The target is a HotDog ACOT-type domain-containing protein from Eubacteriales.

Target sequence: MELATRKFVRPEHLNHHQTLYAGYISECMTEAAFIALACTLGHTDHVVLAAMNDIRITKPTKAGEIVELFWEVSHVGTTSVEFRITGQSMLNQENRFSGKIVFVTVDDEGKKTPHHLKS

Starting nanobody, numbered sequentially along the chain: DVQLVESGGGLVQPGGSLRLSCAASGDISSIVLMGWYRQAPGKQRELVATITIEGYTQYADSVKGRFTISRDNAKNTVYLQMNSLRPEDTAVYYCNAISEPLPDLFIDYWGQGTLVTVSS

Predicted structure:
Amino acid sequence: MELATRKFVRPEHLNHHQTLYAGYISECMTEAAFIALACTLGHTDHVVLAAMNDIRITKPTKAGEIVELFWEVSHVGTTSVEFRITGQSMLNQENRFSGKIVFVTVDDEGKKTPHHLKS
Amino acid sequence: DVQLVESGGGLVQPGGSLRLSCAASGDISSIVLMGWYRQAPGKQRELVATITIEGYTQYADSVKGRFTISRDNAKNTVYLQMNSLRPEDTAVYYCNAISEPLPDLFIDYWGQGTLVTVSS
Repeated sequence: MELATRKFVRPEHLNHHQTLYAGYISECMTEAAFIALACTLGHTDHVVLAAMNDIRITKPTKAGEIVELFWEVSHVGTTSVEFRITGQSMLNQENRFSGKIVFVTVDDEGKKTPHHLKS
Repeated sequence: DVQLVESGGGLVQPGGSLRLSCAASGDISSIVLMGWYRQAPGKQRELVATITIEGYTQYADSVKGRFTISRDNAKNTVYLQMNSLRPEDTAVYYCNAISEPLPDLFIDYWGQGTLVTVSS
């Protein structure tokens, strides 16, 4: 797994239970997935986010924590790439959430086109 | 750069107390949290306690209820009050500061360490 980014959890990122809000988790995972795409493809042009799958929140995260978002390629299609994103506490390496983000490569007309990634 | 100056380590009997201090100086405006780690001989460095600039604290389970982390915001100094010390608390204690000078860019700073010995 590769590190994409780190996020300091602030009070405005919390739900009414004082734990990390699921909507913000989805935002962080999308950002991490675009970083993963840039690292893998060398650019982010002519791609669309096609799916967000299997988002799991396995443990709560509170204000004052720093979460590390890691990525790995979990599937490579002809015109698609899927990343697994995992959020861990920086301080104790505990897994907090995970999910899968799928991108599809497209041409100037929006039609699917091969990406030529190494699998 | 951030400079960290630690003090307060030493030799103490089981059941005793020590207070560690760590003063931060330099480019301190971007510090988001400070804390203490420890490393015993032959073991990996482990988290002890952290505190954010807003005052949120976290503790390792092994020290919860015995150790208290606090911060003097005016002095940019954190303290670790260690009570009911045990021989297994013997370690080099390191002050840590984490800064965020740019969004999502985190830089770790470490002190030189201070030895705490709890002898039976």

Every structure and every effect on binding described here is computed, not measured.

What does I98F/D104Y/F106Y do to the nanobody's CDR3? It is expected to reduce affinity, so the starting design remains the incumbent. Originally, I98 rests against target I66 and M90, D104 forms a salt bridge with target K7, and F106 lies across target R6, K7, F8 and I66. Tyrosine at 104 removes the charge, and the other replacements add bulk. The variant cannot be placed reliably on the target, and no single replacement can be blamed.

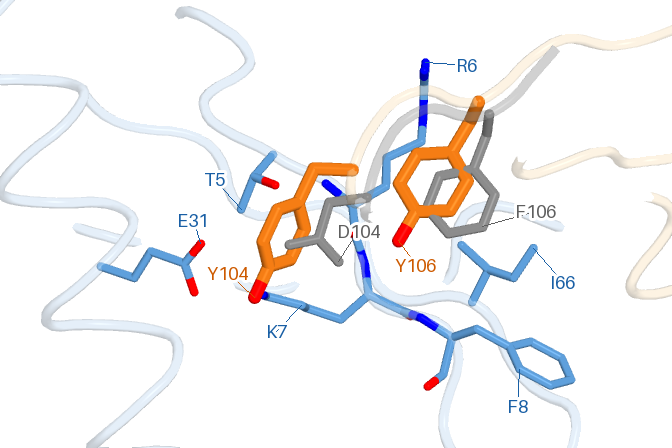
F106Y and D104Y laid onto the earlier design's pose near target R6, K7, F8 and I66, with old side chains gray, new ones orange and target residues blue. The close-ups each come from a single predicted structure, whose polar contacts are dashed; some don't hold up in repeat predictions, and the text doesn't count them.

How does E54N/F106A fare? Computed binding goes down, and the design is dropped. Binder E54, in CDR2, only grazes target F8, whereas F106 covers a broad patch that alanine is too small to fill. Losing the ring is the likelier cause, though the replacements come together and the new pose is uncertain.

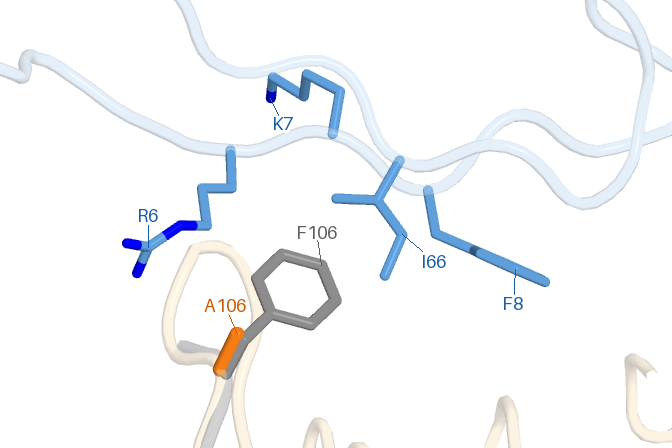
F106A laid onto the earlier design's pose beside target R6, K7, F8 and I66.

What follows from V32I/L33V/Y56Q? The combination is predicted to be deleterious. In the incumbent, CDR1 residues V32 and L33 meet target F8 and I66 respectively, while Y56 in CDR2 leans on target P11 and A63. The design reshapes both aliphatic side chains and trades a ring for a flexible amide. Without a dependable pose, their effects cannot be separated.

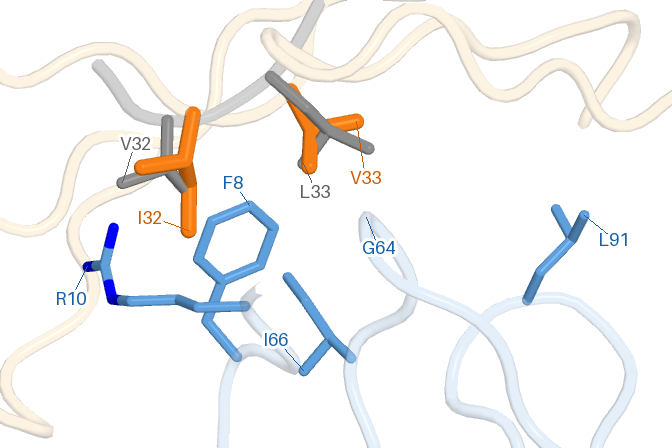
L33V and V32I near target F8, G64, I66 and L91.

What happens with I98L alone? Affinity is expected to fall. Binder I98 touches target I66 and M90, and the leucine variant has no trustworthy pose. Because the two side chains are equally large and similarly hydrophobic, the position of the branch probably matters. Isoleucine branches next to the backbone, which also suits an extended strand.

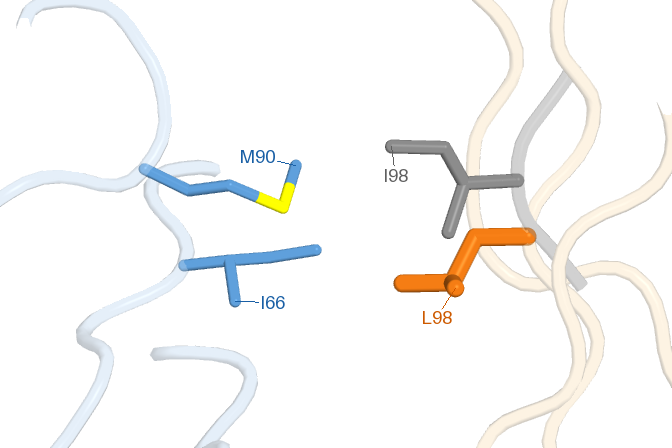
I98L beside target I66 and M90.

And E54Y in CDR2? This replacement is predicted to be beneficial, and the design becomes the incumbent. Where glutamate only brushed target F8, tyrosine lies against F8, P11, A63 and G64, a largely nonpolar surface that plausibly suits a ring. Binder I53 also gains contact with target F8, and Q58 hydrogen-bonds to target E65. In exchange, binder T52, I98 and F106 lose touch with target F8, I66 and K7 respectively.

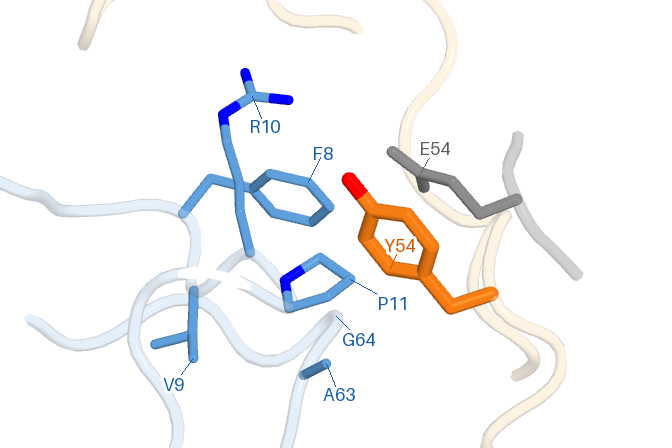
E54Y among target F8, P11, A63 and G64.

Where does T52V/Q58M/F106W lead? Computed binding drops sharply, and the incumbent stays. Binder T52 sits against target G64, Q58 bonds to target E65, and F106 contacts target R6, F8 and I66. Methionine gives up the amide behind that hydrogen bond, valine removes a hydroxyl, and tryptophan needs more room. Any of these could contribute, and the new pose is too uncertain to say which.

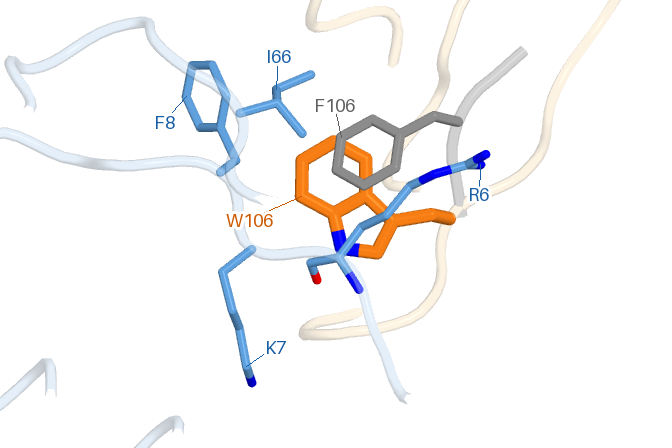
F106W beside target R6, K7, F8 and I66.

What is the effect of T52S/D108F? The pair is expected to enhance affinity greatly and is carried forward. Binder S52 keeps threonine's contact with target G64. In CDR3, D108 had no lasting partner, but F108 reaches target M90, whose nonpolar side chain is a natural match for a ring. Binder Y54 gains a hydrogen bond to target R10, while I98 and F106 recover target I66 and K7. The added hydrophobic contact is a plausible cause, although this design does not isolate it.

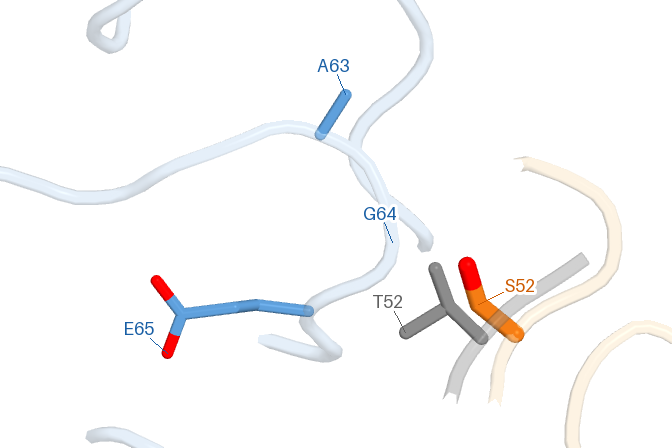
T52S near target A63, G64 and E65.

How does CDR2 respond to I53S/Y54D? The predicted effect is deleterious, so neither replacement is kept. Binder I53 contacted target F8, and serine holds nothing steadily. Y54 spanned target F8, R10, P11 and A63, whereas aspartate only skims P11. Binder S52 also leaves target G64. New contacts from binder Y56 to target P11 and from Q58 to target E65 apparently cannot offset the lost nonpolar coverage.

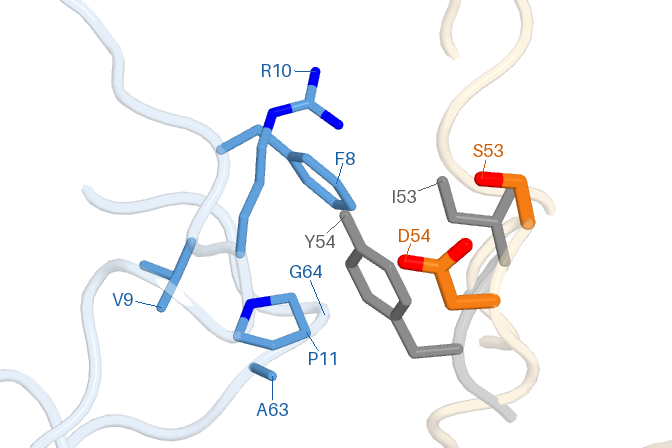
Y54D and I53S near target F8, R10, P11 and A63.

What about Y54E/D104S? Computed binding goes down. Of tyrosine's target partners, binder E54 keeps only P11. S104 hydrogen-bonds to target K7 and the backbone of R6, and it avoids the aspartate's closeness to the like charge of target E31, but the salt bridge to K7 is gone. Binder S52 takes over target F8 from I53, and Q58 settles against target E65. Either the lost ring or the lost charge could explain the decline.

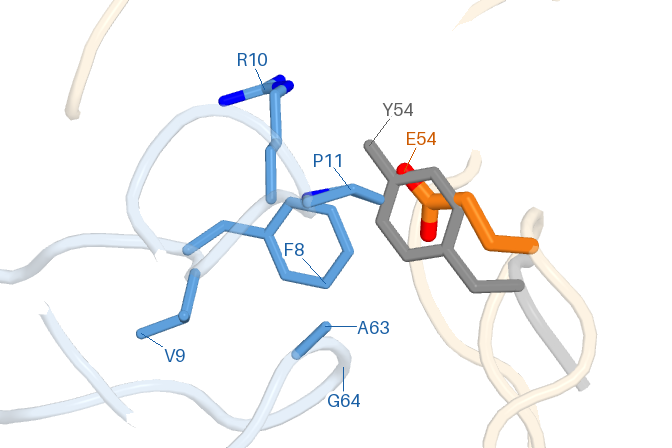
Y54E near target F8, R10, P11 and A63.

What comes of S30N/Y54E/Q58Y? The design is expected to enhance affinity and takes over as the incumbent. This time binder E54 forms a salt bridge with target R10 as well as touching P11. Y58 gives up glutamine's hydrogen bond to target E65 but stays against L91, a good partner for a ring. Binder S52 shifts from target G64 to F8, and Y56 gains target P11. Position 30, in CDR1, has no stable contact before or after. Credit cannot be divided, but the value of glutamate at 54 seems to depend on its context.

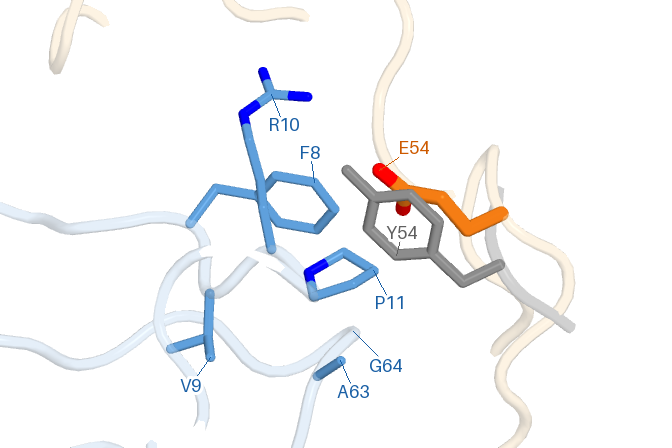
Y54E with target F8, R10, P11 and A63.

How does F106M compare with the incumbent? It is predicted to be deleterious. Methionine reaches the same target residues, R6, K7, F8 and I66, and binder L33 even gains contact with target I66, so the contacts alone do not explain the result. A rigid, flat ring may fit this patch better than a flexible chain.

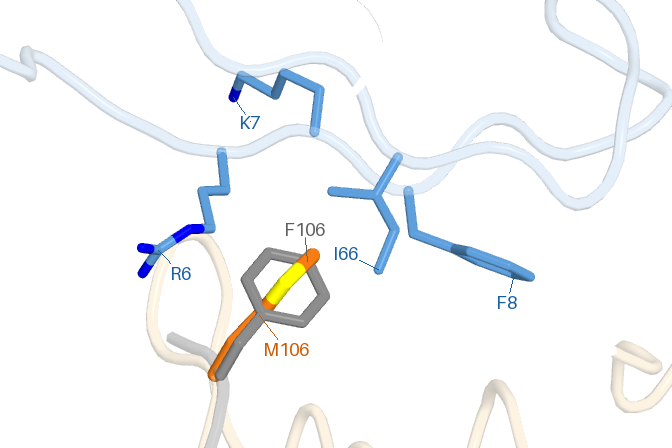
F106M against target R6, K7, F8 and I66.

What does I28T/V32I/Y56N bring? A large loss of affinity is expected. Binder position 28 has no steady partner either way, I32 keeps valine's contact with target F8, and L33 gains target I66. The visible loss is at binder position 56, where asparagine retains target A63 but misses P11. That points tentatively to the missing ring, though the CDR1 replacements may contribute.

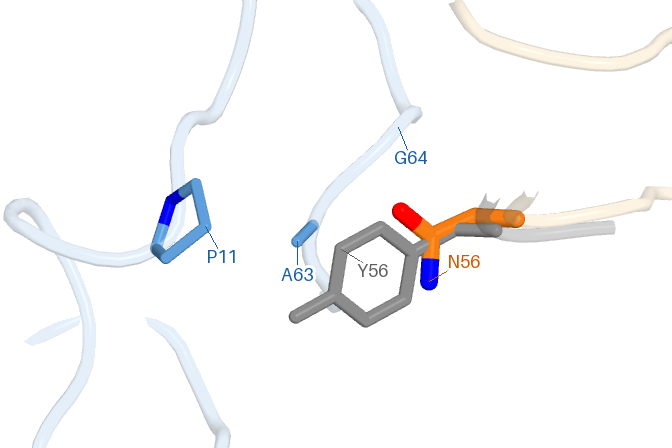
Y56N near target P11, A63 and G64.

What happens when the only replacement is L33W? Computed binding falls steeply. Binder L33 makes only glancing contact with target G64, I66 and L91, which might suggest room to spare. Yet the tryptophan variant finds no reliable pose, so the space is probably too tight or wrongly shaped for such a large ring.

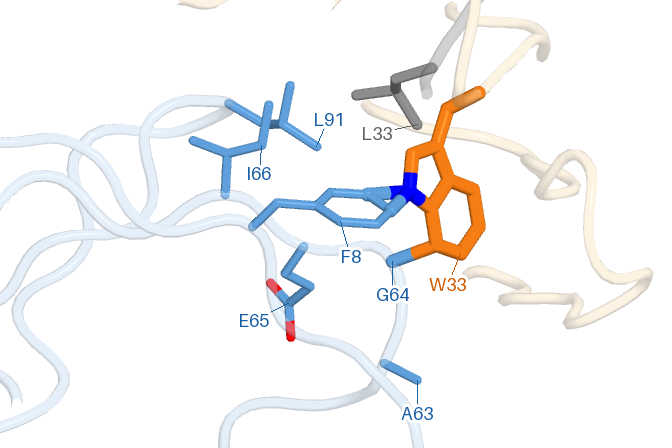
L33W near target G64, I66 and L91.

And L33F/S52A? This pair is predicted to be strongly deleterious. Phenylalanine adds a ring where binder L33 lightly met target G64, I66 and L91, and alanine strips the hydroxyl from binder S52, next to target F8. The new pose is uncertain. Crowding at 33 would agree with the tryptophan result, but a cost from S52A cannot be excluded.

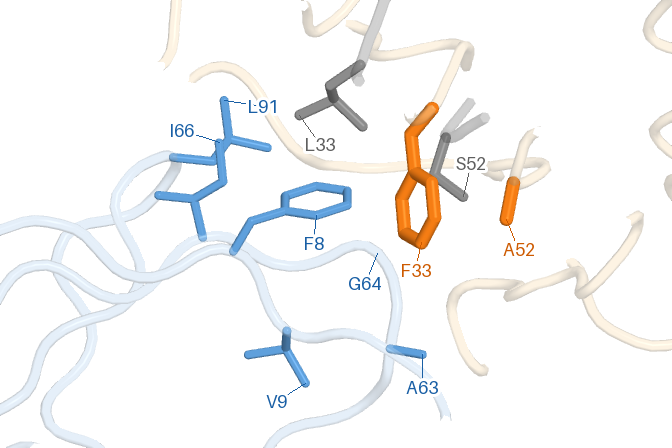
L33F and S52A near target F8, G64, I66 and L91.

What does F108D, a return to the starting residue, do? It is expected to reduce affinity greatly, and phenylalanine stays. Binder F108 lies against target R6 and M90, while aspartate keeps hold of neither, despite the arginine's opposite charge. This replacement isolates the position and supports the idea that the ring supplied much of the earlier predicted gain from T52S/D108F.

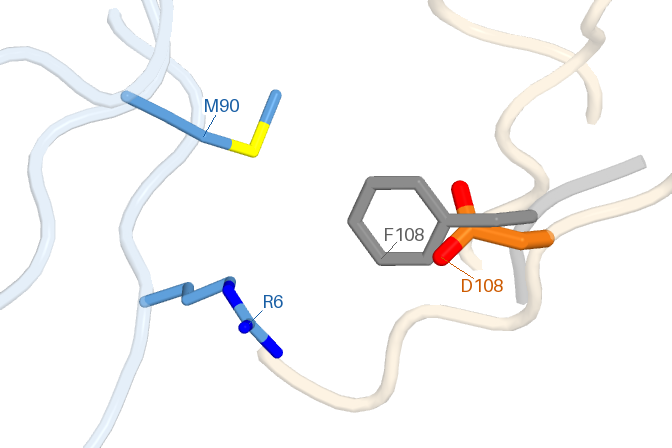
F108D near target R6 and M90.

How does Y56K/Y58F turn out? Computed binding goes down by a wide margin. In the incumbent, Y56 covers target P11 and A63, and Y58 meets target L91. Lysine puts a flexible, charged chain on a nonpolar patch, while phenylalanine only removes a hydroxyl. Y56K is therefore the stronger suspect, but the design neither separates the two nor yields a credible pose.

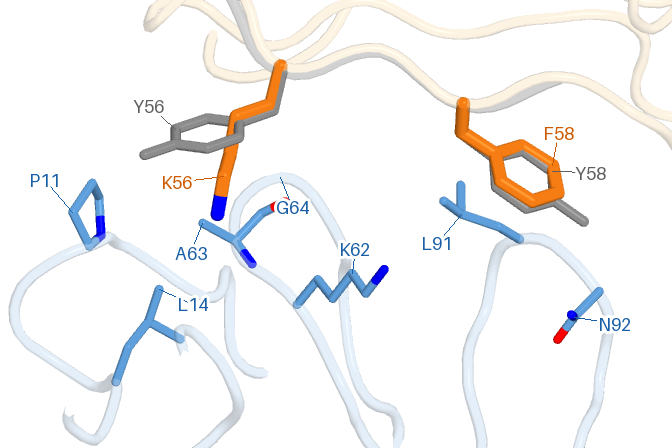
Y56K and Y58F laid onto the earlier design's pose near target P11, A63 and L91.

What does reversing a charge with D104K do? The prediction is strongly deleterious. Binder D104 pairs with target K7 while sitting near the like charge of E31. Lysine inverts the arrangement, pairing with E31 and sitting near K7. The salt bridges are evidently not interchangeable, perhaps because aspartate also nestles directly against K7 and lysine does not.

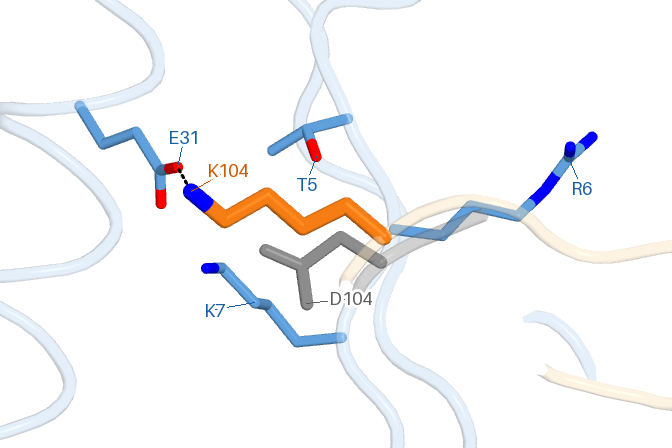
D104K near target K7 and E31.

What is the outcome of Y56T? Affinity is expected to decline, and the incumbent is kept. Threonine trades the ring's contact with target P11 and A63 for a hydrogen bond to the A63 backbone. Binder T50, S52 and E54 gain contacts with target L91, G64 and A63 respectively. Even so, broad nonpolar coverage from position 56 appears to be worth more.

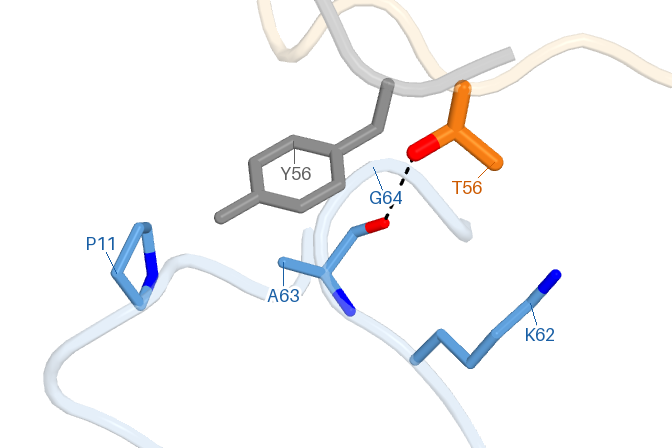
Y56T near target P11, A63 and G64.

Which design comes out best overall? It is the one carrying S30N/T52S/Q58Y/D108F, with position 54 back at its original glutamate. Its predicted binding is far better than that of the start, and its modelled interface is moderately confident.

Final sequence: DVQLVESGGGLVQPGGSLRLSCAASGDISNIVLMGWYRQAPGKQRELVATISIEGYTYYADSVKGRFTISRDNAKNTVYLQMNSLRPEDTAVYYCNAISEPLPDLFIFYWGQGTLVTVSS

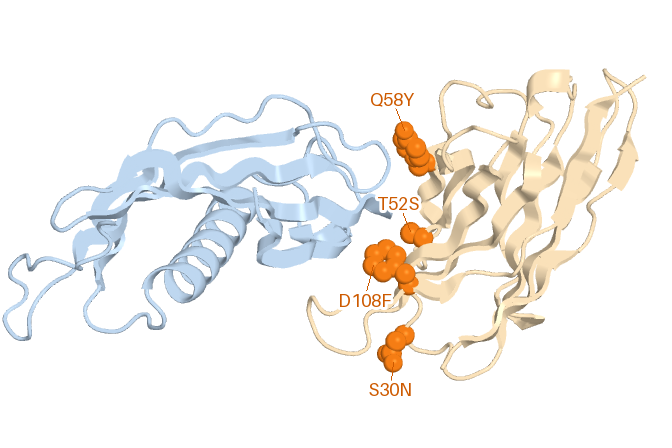
The whole final complex, with the target pale blue, the binder pale orange and the side chains that differ from the start as orange spheres.

What, then, does this target want from a binder? The predictions favor nonpolar coverage of the target's strand residues R6 to F8 and I66, and of the nearby loops. Single replacements support binder F106 over that strand patch, F108 against target R6 and M90, Y56 over target P11 and A63, and I98 beside target I66. Binder V32, S52 and I53 surround target F8, while Y58 and framework residue L47 meet target L91, though their individual contributions are untested.

The predictions also favor acidic partners for the target's basic residues: binder D104 for K7, and E54 and E100 for R10. Tyrosine is an alternative at 54, depending on context, and E100 is never varied. They disfavor large rings at binder position 33, a positive charge at 104, leucine at 98, and giving up the rings at 56, 106 or 108.